# Designing a nanobody against a DUF2635 domain-containing protein

The target was a DUF2635 domain-containing protein from Desulfovibrionales.

Target sequence: MAQNTLYLKPAKGRVVRDPRDGKALPEHGKPVLATSYWTRRLRDGDVEKTTAQAVKKAEDALAKIAKEE

Starting nanobody, numbered sequentially along the chain: QVQLVESGGGSVQAGGSLRLSCAASGKTESLYAMGWFRQAPGKEREGVAALRTFTGSTYYADSVKGRFTVSLDNAKNTVYLQMNSLKPEDTALYYCAASVLYDLGLLRTKNYDYWGQGTQVTVSA

Structure prediction before any mutation:
């Protein structure tokens, strides 16, 4: 795991986009680099911290239900 | 910015096993996913197995579940595909692929930015 990685999800009721690809953060969260952009979103309450374990749990649940594609 | 080199292909009889390796180099810290795809002659390239590099979550095509295992060695930046109980229909050119974007569909070819040259797997009856 990279040392500067944060696991972030949108705060309740928010749509927050990743500037790298223009896509919204998934509701369950994803890893991002701890850049000034993400640190500011966290400080401003647009996103919340989560954990690698919580993201993995959500990803694994989606793999069992949706058969990703 | 990322180079992928596959190895481990070869010929084996049905029921046998092979382990493919894919060494990634370059800016590998930005990779969100790595996966294995295959293409048999006259067929479209299809997703086989993939993993999310940060969480280790794995995804498999139905045709290989229970027989193939994808894994990652972070220290070596190398992803593996352990292929057991091989069948003649597994014969194909196997490609390693990597993605710099977070996406939900890990077995879709269009979601991958970097590709290796492929390694041949041939399974004889």
């Amino acid at each position: 795991m990279a040392q500067n990685t944060l696991y972030l999800k949108p705060a309740k009721g928010r749509v927050v986009r990743d500037p790298r690809d223009g896509k919204a953060l998934p509701e369950h969260g994803k890893p991002v680099l701890a850049t000034s952009y993400w640190t500011r979103r966290l400080r401003d309450g647009d996103v919340e911290k989560t954990t690698a374990q919580a993201v993995k749990k959500a990803e694994d649940a989606l793999a069992k239900i949706a058969k990703e594609e | 910015q990322v180079q992928l080199v596959e190895s481990g292909g070869g010929s084996v009889q049905a029921g046998g096993s092979l382990r493919l390796s894919c060494a990634a180099s370059g800016k590998t810290e930005s990779l969100y996913a790595m996966g294995w795809f295959r293409q048999a002659p006259g067929k479209e390239r299809e997703g086989v197995a993939a993993l999310r590099t940060f969480t280790g979550s794995t995804y498999y095509a139905d045709s290989v579940k229970g027989r193939f295992t994808v894994s990652l060695d972070n220290a070596k930046n190398t992803v593996y595909l352990q292929m057991n109980s091989l069948k003649p229909e597994d014969t194909a050119l196997y490609y390693c692929a990597a993605s710099v974007l977070y996406d939900l569909g890990l077995l879709r070819t269009k979601n991958y930015d970097y590709w290796g040259q492929g390694t041949q797997v041939t399974v004889s009856a």

All structures and effects on binding were computed, not measured by experiment.

## Trial 1: Val100Ile

Val100Ile left predicted affinity about the same as that of the starting design, which remained the running best. Val100, in the binder's CDR3, had no consistent contact with the target. The slightly longer isoleucine only grazed target Arg20, apparently too little to matter.

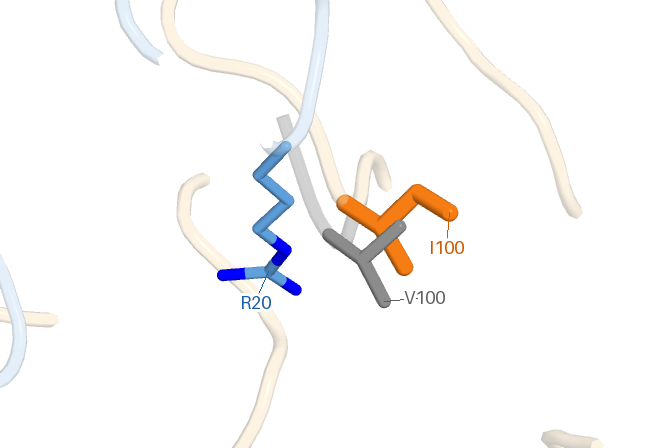
Val100Ile near target Arg20, with the old side chain in gray, the new one in orange and target residues in blue. In every panel, a dashed line is a polar contact in that particular model; some don't hold up in repeat predictions, and the text doesn't count them.

## Trial 2: Arg52Thr

The Arg52Thr variant was predicted to lose affinity and was dropped. Arg52, in CDR2, had packed against target Glu59 and formed a salt bridge with it, whereas the short, neutral threonine offered only a hydrogen bond. New contacts from binder Ser30 to target Arg20 and from binder Leu104 to target Leu62 did not compensate, suggesting that Glu59 preferred a long, positive partner.

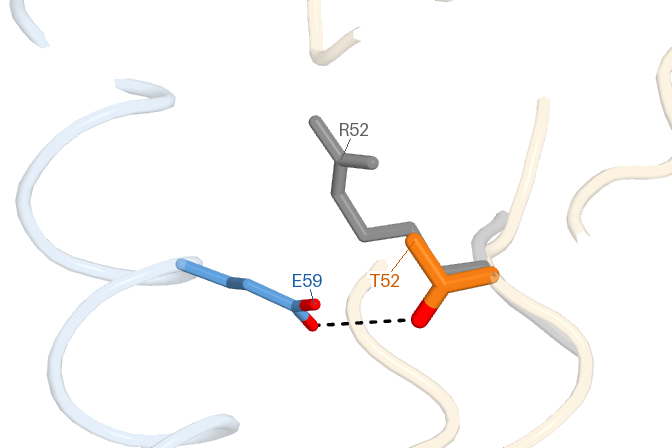
Arg52Thr beside target Glu59.

## Trial 3: Arg52Asn + Phe54Val

The computed effect of Arg52Asn + Phe54Val on binding was strongly detrimental, and the variant could not be placed reliably on the target. In CDR2, Phe54 had rested against target Thr5 and Pro31, its backbone hydrogen-bonded to target Tyr7. Valine offered less surface for packing, and asparagine lacked the charge of Arg52. Either could have caused the decline, and neither was kept.

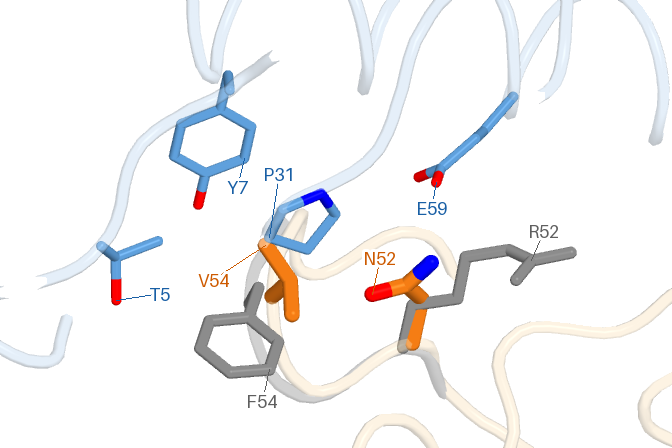
Arg52Asn + Phe54Val overlaid on the earlier pose, with target Thr5, Tyr7, Pro31 and Glu59.

## Trial 4: Arg52His + Phe54Glu

Between the running best and Arg52His + Phe54Glu, the predictions favored the running best by far. The variant had no dependable binding mode. Histidine, shorter than arginine and mostly neutral, was probably a poor partner for target Glu59, while glutamate brought a charge where a nonpolar ring had met target Pro31.

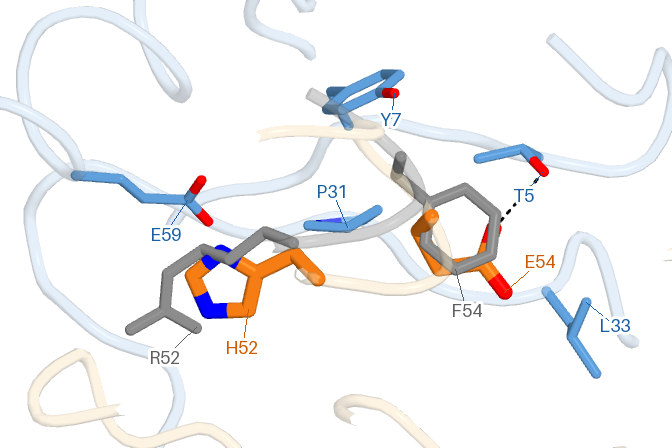
Arg52His + Phe54Glu with target Thr5, Tyr7, Pro31, Leu33 and Glu59.

## Trial 5: Val100Tyr + Tyr102Leu

The Val100Tyr + Tyr102Leu variant performed far worse than the running best in the calculations, and its placement was uncertain. Tyr102, in CDR3, had packed against target Pro26, Lys30, Pro31 and Glu59 and hydrogen-bonded to target His28 and Glu59. Leucine had neither the ring nor the hydroxyl for this double role, although the added bulk at binder position 100 may also have contributed.

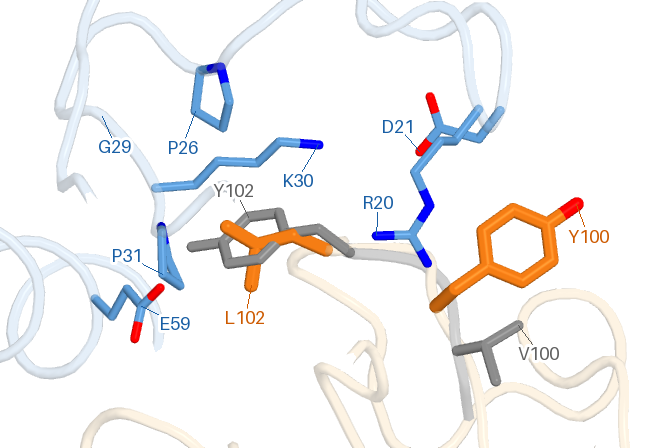
Val100Tyr + Tyr102Leu with target Arg20, Asp21, Pro26, Lys30, Pro31 and Glu59.

## Trial 6: Ser57Arg

With Ser57Arg, predicted affinity fell far below that of the running best. Ser57, in CDR2, had hydrogen-bonded to Glu59 and Asp60 on the target helix. Arginine complemented those acids in charge, yet gave no credible complex, probably because it was too large for a site that held serine so close to the helix.

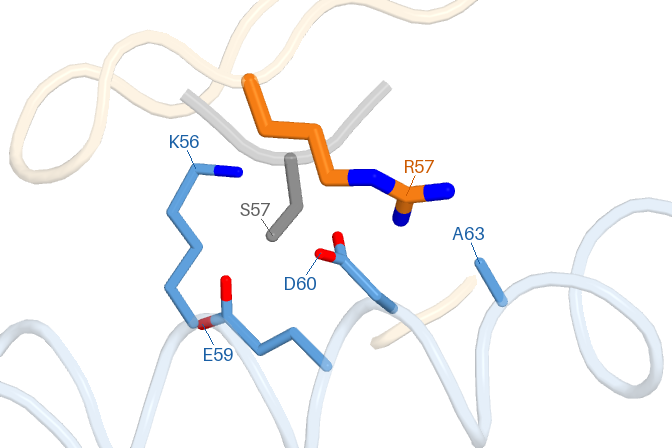
Ser57Arg with target Lys56, Glu59, Asp60 and Ala63.

## Trial 7: Thr55Tyr

The Thr55Tyr variant was expected to bind more weakly than the running best, and its position on the target was unresolved. Thr55, in CDR2, had nestled against target Val55, Lys56 and Glu59 and hydrogen-bonded to Glu59. Tyrosine carries its hydroxyl at the far end of a bulky ring and probably could not reproduce that close fit.

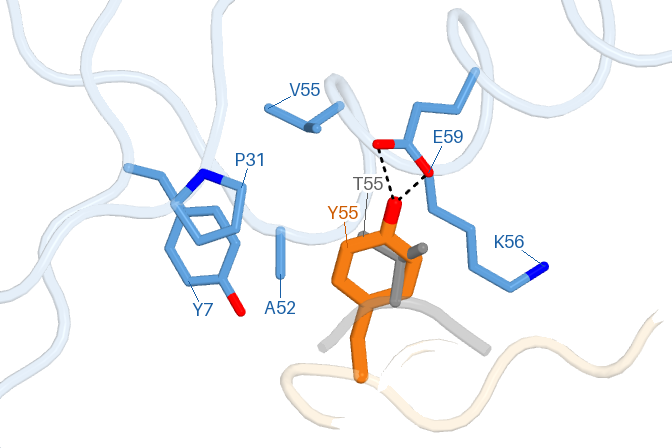
Thr55Tyr with target Val55, Lys56 and Glu59.

## Trial 8: Asp103Asn

The predicted effect of Asp103Asn was favorable, and the variant became the running best. Asp103, in CDR3, had formed a salt bridge with target Lys23, which asparagine replaced with a hydrogen bond. The contacts alone did not explain the gain. Possibly the neutral amide was easier to strip of water, or met less repulsion from the acidic residues at the target site.

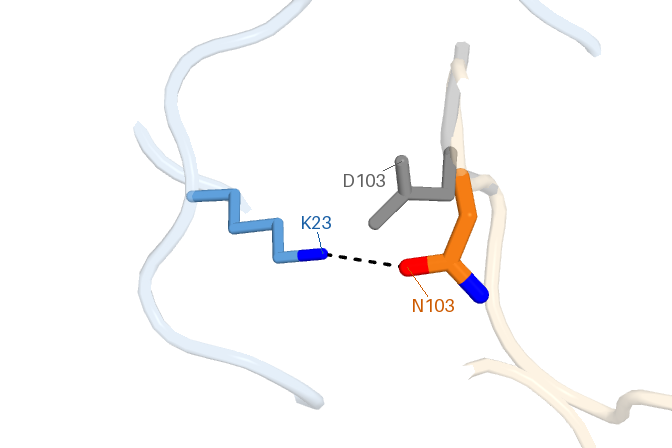
Asp103Asn beside target Lys23.

## Trial 9: Ser57Pro + Gly105Leu

Compared with Ser57Pro + Gly105Leu, the running best was by far the stronger predicted binder. No reliable complex emerged for the variant. Proline removed the hydroxyl that had suited target Glu59 and Asp60. Gly105, in CDR3, had only brushed target Glu68, but leucine there may have restricted the loop's shape. The two effects could not be separated.

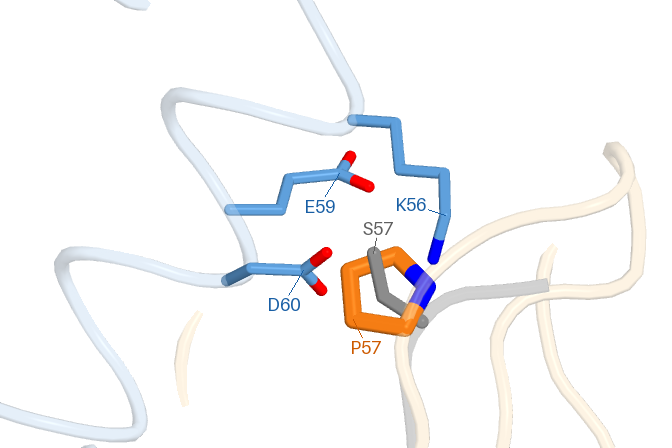
Ser57Pro from the paired variant, overlaid on the earlier pose with target Lys56, Glu59 and Asp60.

## Trial 10: Phe54Leu

In the modelling, Phe54Leu performed far worse than the running best and lacked a well-defined binding mode. This edit isolated the ring that had packed against target Thr5 and Pro31. Since leucine is also hydrophobic, the site appeared to need the broad, flat face of an aromatic side chain.

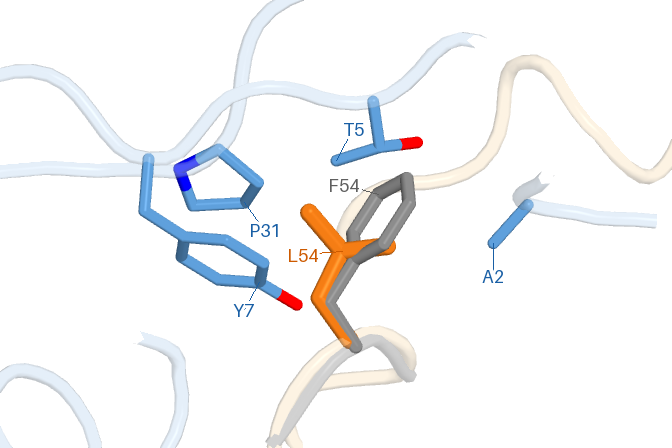
Phe54Leu overlaid on the earlier pose, with target Ala2, Thr5, Tyr7 and Pro31.

## Trial 11: Tyr59Lys

Tyr59Lys improved predicted affinity and joined Asn103 in the running best. Tyr59, in the binder's CDR2, had packed against target Ala63 and Glu68 and hydrogen-bonded to Glu68. Lysine kept the Ala63 contact and instead hydrogen-bonded to the backbone of target Ile65. Binder Ser57 also gained packing against target Glu59 and a hydrogen bond to the backbone of target Lys56. A flexible, positive side chain may have let CDR2 settle more closely on this acidic stretch.

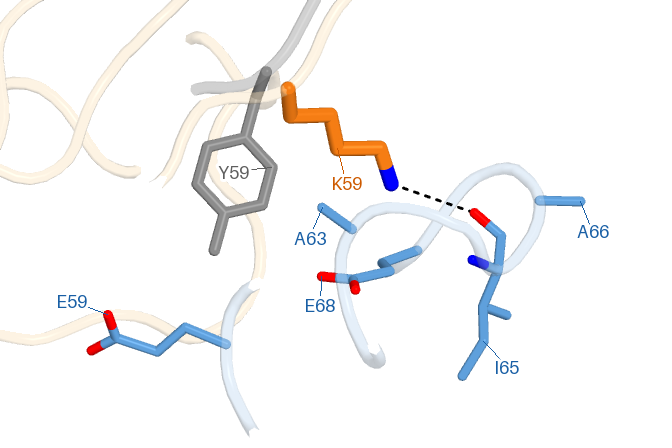
Tyr59Lys with target Glu59, Ala63, Ile65, Ala66 and Glu68.

## Trial 12: Tyr102Ala

The Tyr102Ala variant was predicted to lose much of its affinity and could not be positioned with confidence. A methyl group could not replace the tyrosine's packing around target Pro26, Lys30 and Pro31, or its hydrogen bonds to target His28 and Glu59. Made alone, the edit pointed to Tyr102 as an anchor between the target's loop, strand and helix.

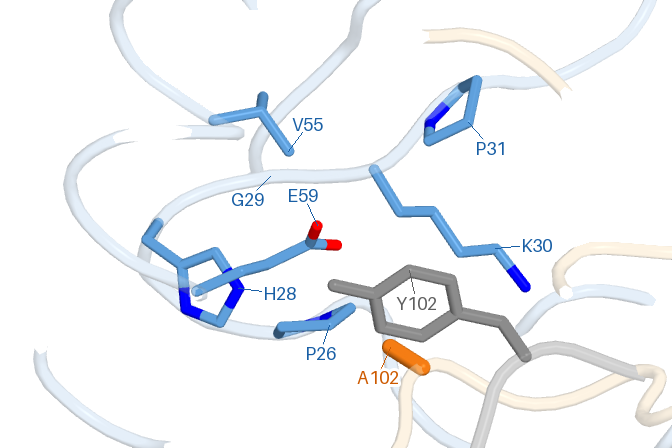
Tyr102Ala with target Pro26, His28, Lys30, Pro31 and Glu59.

## Trial 13: Ser57Gly + Lys59Tyr

The modelled effect of Ser57Gly + Lys59Tyr was severely detrimental. Glycine lost the serine's hydrogen bonds and only skimmed target Lys56 and Asp60, while binder Thr55 stopped packing against target Glu59. The restored tyrosine touched target Ala63 and hydrogen-bonded to Asp60, but gave up the lysine's bond to target Ile65. A new backbone hydrogen bond from binder Gly105 to target Glu69 did not offset these losses, to which both edits probably contributed.

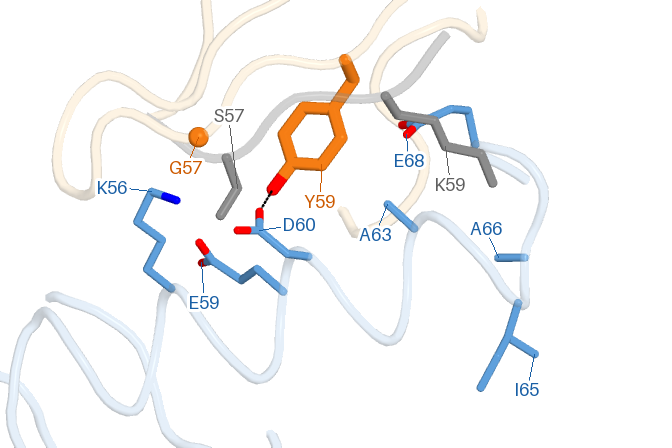
Ser57Gly + Lys59Tyr with target Lys56, Glu59, Asp60, Ala63 and Ile65.

## Trial 14: Leu101Ser + Arg108Asn

Of the running best and Leu101Ser + Arg108Asn, the variant was the better predicted binder, and both CDR3 edits were carried forward. Leu101 had merely packed against target Asp21. Serine hydrogen-bonded to that residue and packed against target Lys23, plausibly a better match for a charged loop.

Asn108 gave up the arginine's salt bridge, packing and backbone hydrogen bond with target Glu69, retaining only glancing contact with Glu68 and Glu69. Binder Asn111 now bonded to the Glu69 backbone, while binder Ser57 lost its bond to target Lys56. Neither edit was tested alone, so the gain belonged to the pair.

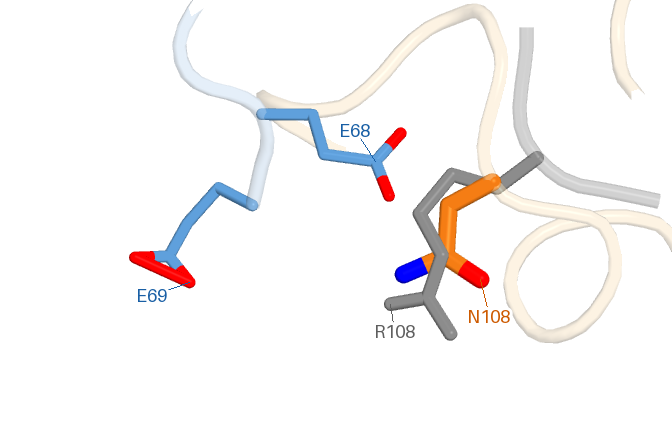
Arg108Asn from the paired variant, beside target Glu68 and Glu69.

## Trial 15: Ser57Tyr

The Ser57Tyr variant fared far worse than the running best in the predictions, with no trustworthy placement. Like arginine, tyrosine could donate a hydrogen bond, but it was probably too bulky to sit where serine had engaged target Glu59 and Asp60.

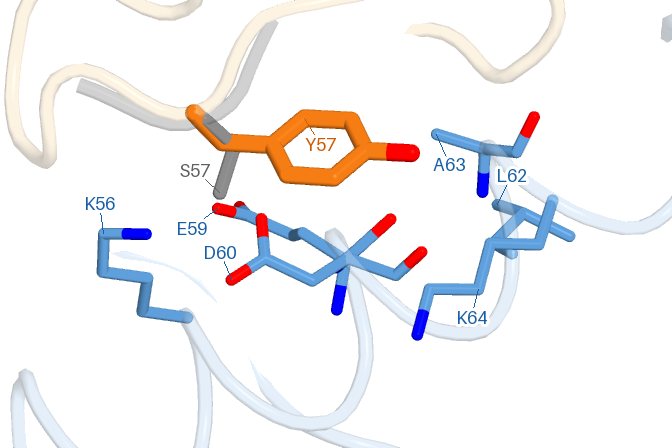
Ser57Tyr overlaid on the earlier pose, with target Lys56, Glu59, Asp60 and Ala63.

## Trial 16: Ser57Thr

Ser57Thr roughly retained the predicted affinity of the running best, which kept its serine. Threonine preserved the hydrogen bonds to target Glu59 and Asp60 and the packing against Glu59. Binder Lys59 picked up contacts with target Ile65 and Glu68, while binder Leu104 lost touch with target Leu62. Together with the earlier edits at position 57, this suggested a need for a small side chain bearing a hydroxyl.

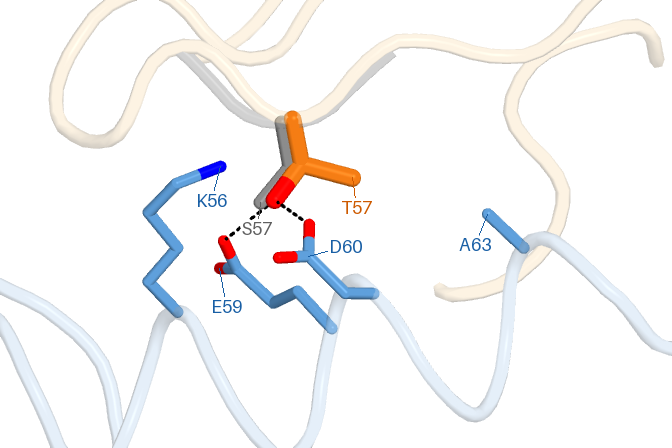
Ser57Thr with target Lys56, Glu59, Asp60 and Ala63.

## Trial 17: Ser101Tyr + Tyr102Ser

The Ser101Tyr + Tyr102Ser variant was expected to lose affinity sharply, and its binding mode was uncertain. The swap preserved the composition of CDR3 but put a large ring where serine had bonded to target Asp21, and a small side chain where tyrosine had spanned target Pro26, Pro31 and Glu59. The ring evidently could not do the same job from the neighboring position.

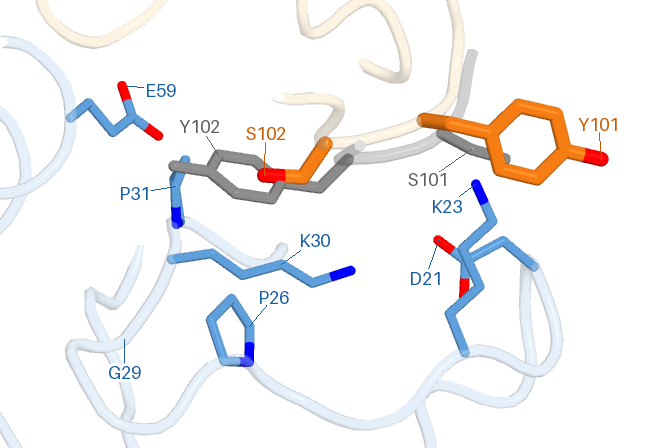
Ser101Tyr + Tyr102Ser with target Asp21, Lys23, Pro26, Lys30, Pro31 and Glu59.

## Trial 18: Ser30Glu + Tyr32Trp

The computed effect of Ser30Glu + Tyr32Trp, both in CDR1, was strongly unfavorable. Ser30 had made no lasting contact, and glutamate added a salt bridge to target Arg20. Tyr32, however, had packed against target Lys30 and Pro31 and hydrogen-bonded to the Pro31 backbone, whereas tryptophan lay against target Arg20 and Leu33.

Binder Ser101 also lost its contacts with target Asp21 and Lys23. New hydrogen bonds from binder Phe54 to target Tyr7 and from binder Lys59 to target Ala63 did not compensate. The pair seemed to trade well-placed contacts for less useful ones.

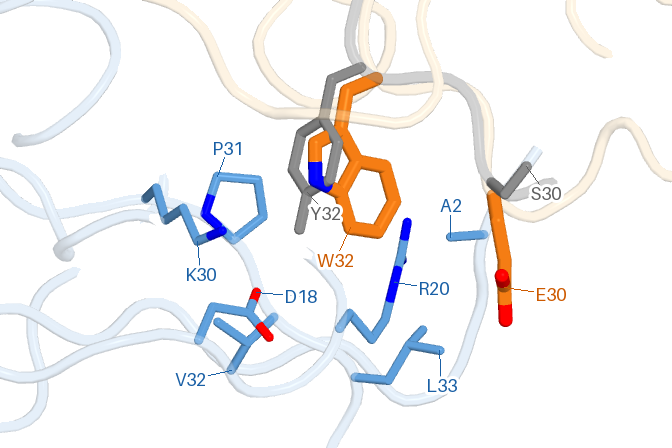
Ser30Glu + Tyr32Trp with target Arg20, Lys30, Pro31 and Leu33.

## Trial 19: Thr55Tyr + Tyr102Ile

Set against Thr55Tyr + Tyr102Ile, the running best was much the better predicted binder, and the variant found no convincing fit. The edits replaced two side chains that had each packed against and hydrogen-bonded to target Glu59. Thr55Tyr had already been unfavorable alone, and isoleucine lacked the ring and hydroxyl of Tyr102, so both probably contributed.

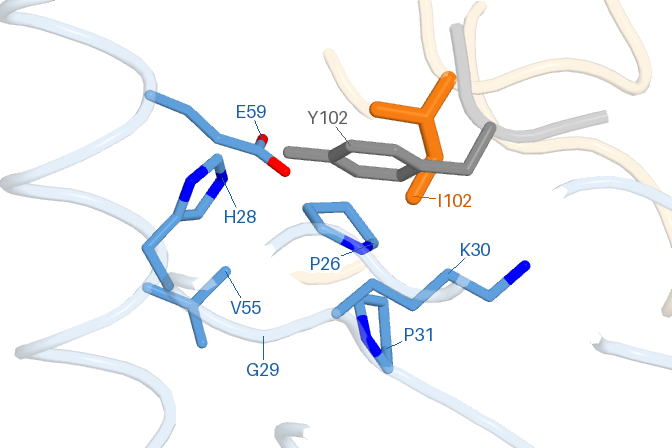
Tyr102Ile from the paired variant, with target Pro26, His28, Lys30, Pro31 and Glu59.

## The final design

The best design overall came from trial 14 and carried Tyr59Lys + Leu101Ser + Asp103Asn + Arg108Asn. It was predicted to bind far better than the starting nanobody, with a confidently modelled interface.

Final sequence: QVQLVESGGGSVQAGGSLRLSCAASGKTESLYAMGWFRQAPGKEREGVAALRTFTGSTKYADSVKGRFTVSLDNAKNTVYLQMNSLKPEDTALYYCAASVSYNLGLLNTKNYDYWGQGTQVTVSA

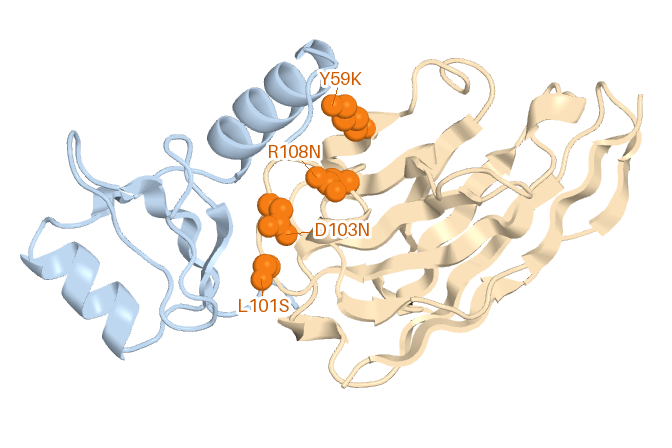
The final complex, with the target in pale blue, the binder in pale orange and side chains that differ from the start as orange spheres.

## What this target wants from a binder

The predictions favored an interface built around target Glu59 and Pro31. On the helix, Glu59 and Asp60 were best served by a long, positive arginine at binder position 52, a compact threonine at 55, and serine or threonine at 57. Around Pro31, aromatic side chains were preferred: Phe54, Tyr102 and, on the evidence of a paired edit, Tyr32. Tyr102 linked the two regions through its packing and hydrogen bonds.

The predicted gains came around this core. Lysine at binder position 59 suited the end of the target helix, and neutral asparagine at 103 suited target Lys23. Serine at 101, facing target Asp21, was favored together with asparagine at 108.

The predictions argued against putting bulk at binder positions 55 or 57, removing the hydroxyl at 57, shortening and neutralizing Arg52, or replacing the rings at 54 and 102 with nonaromatic side chains. Salt bridges alone were a poor guide: the one to target Glu59 appeared valuable, but those to target Lys23 and Glu69 were given up in designs predicted to bind better.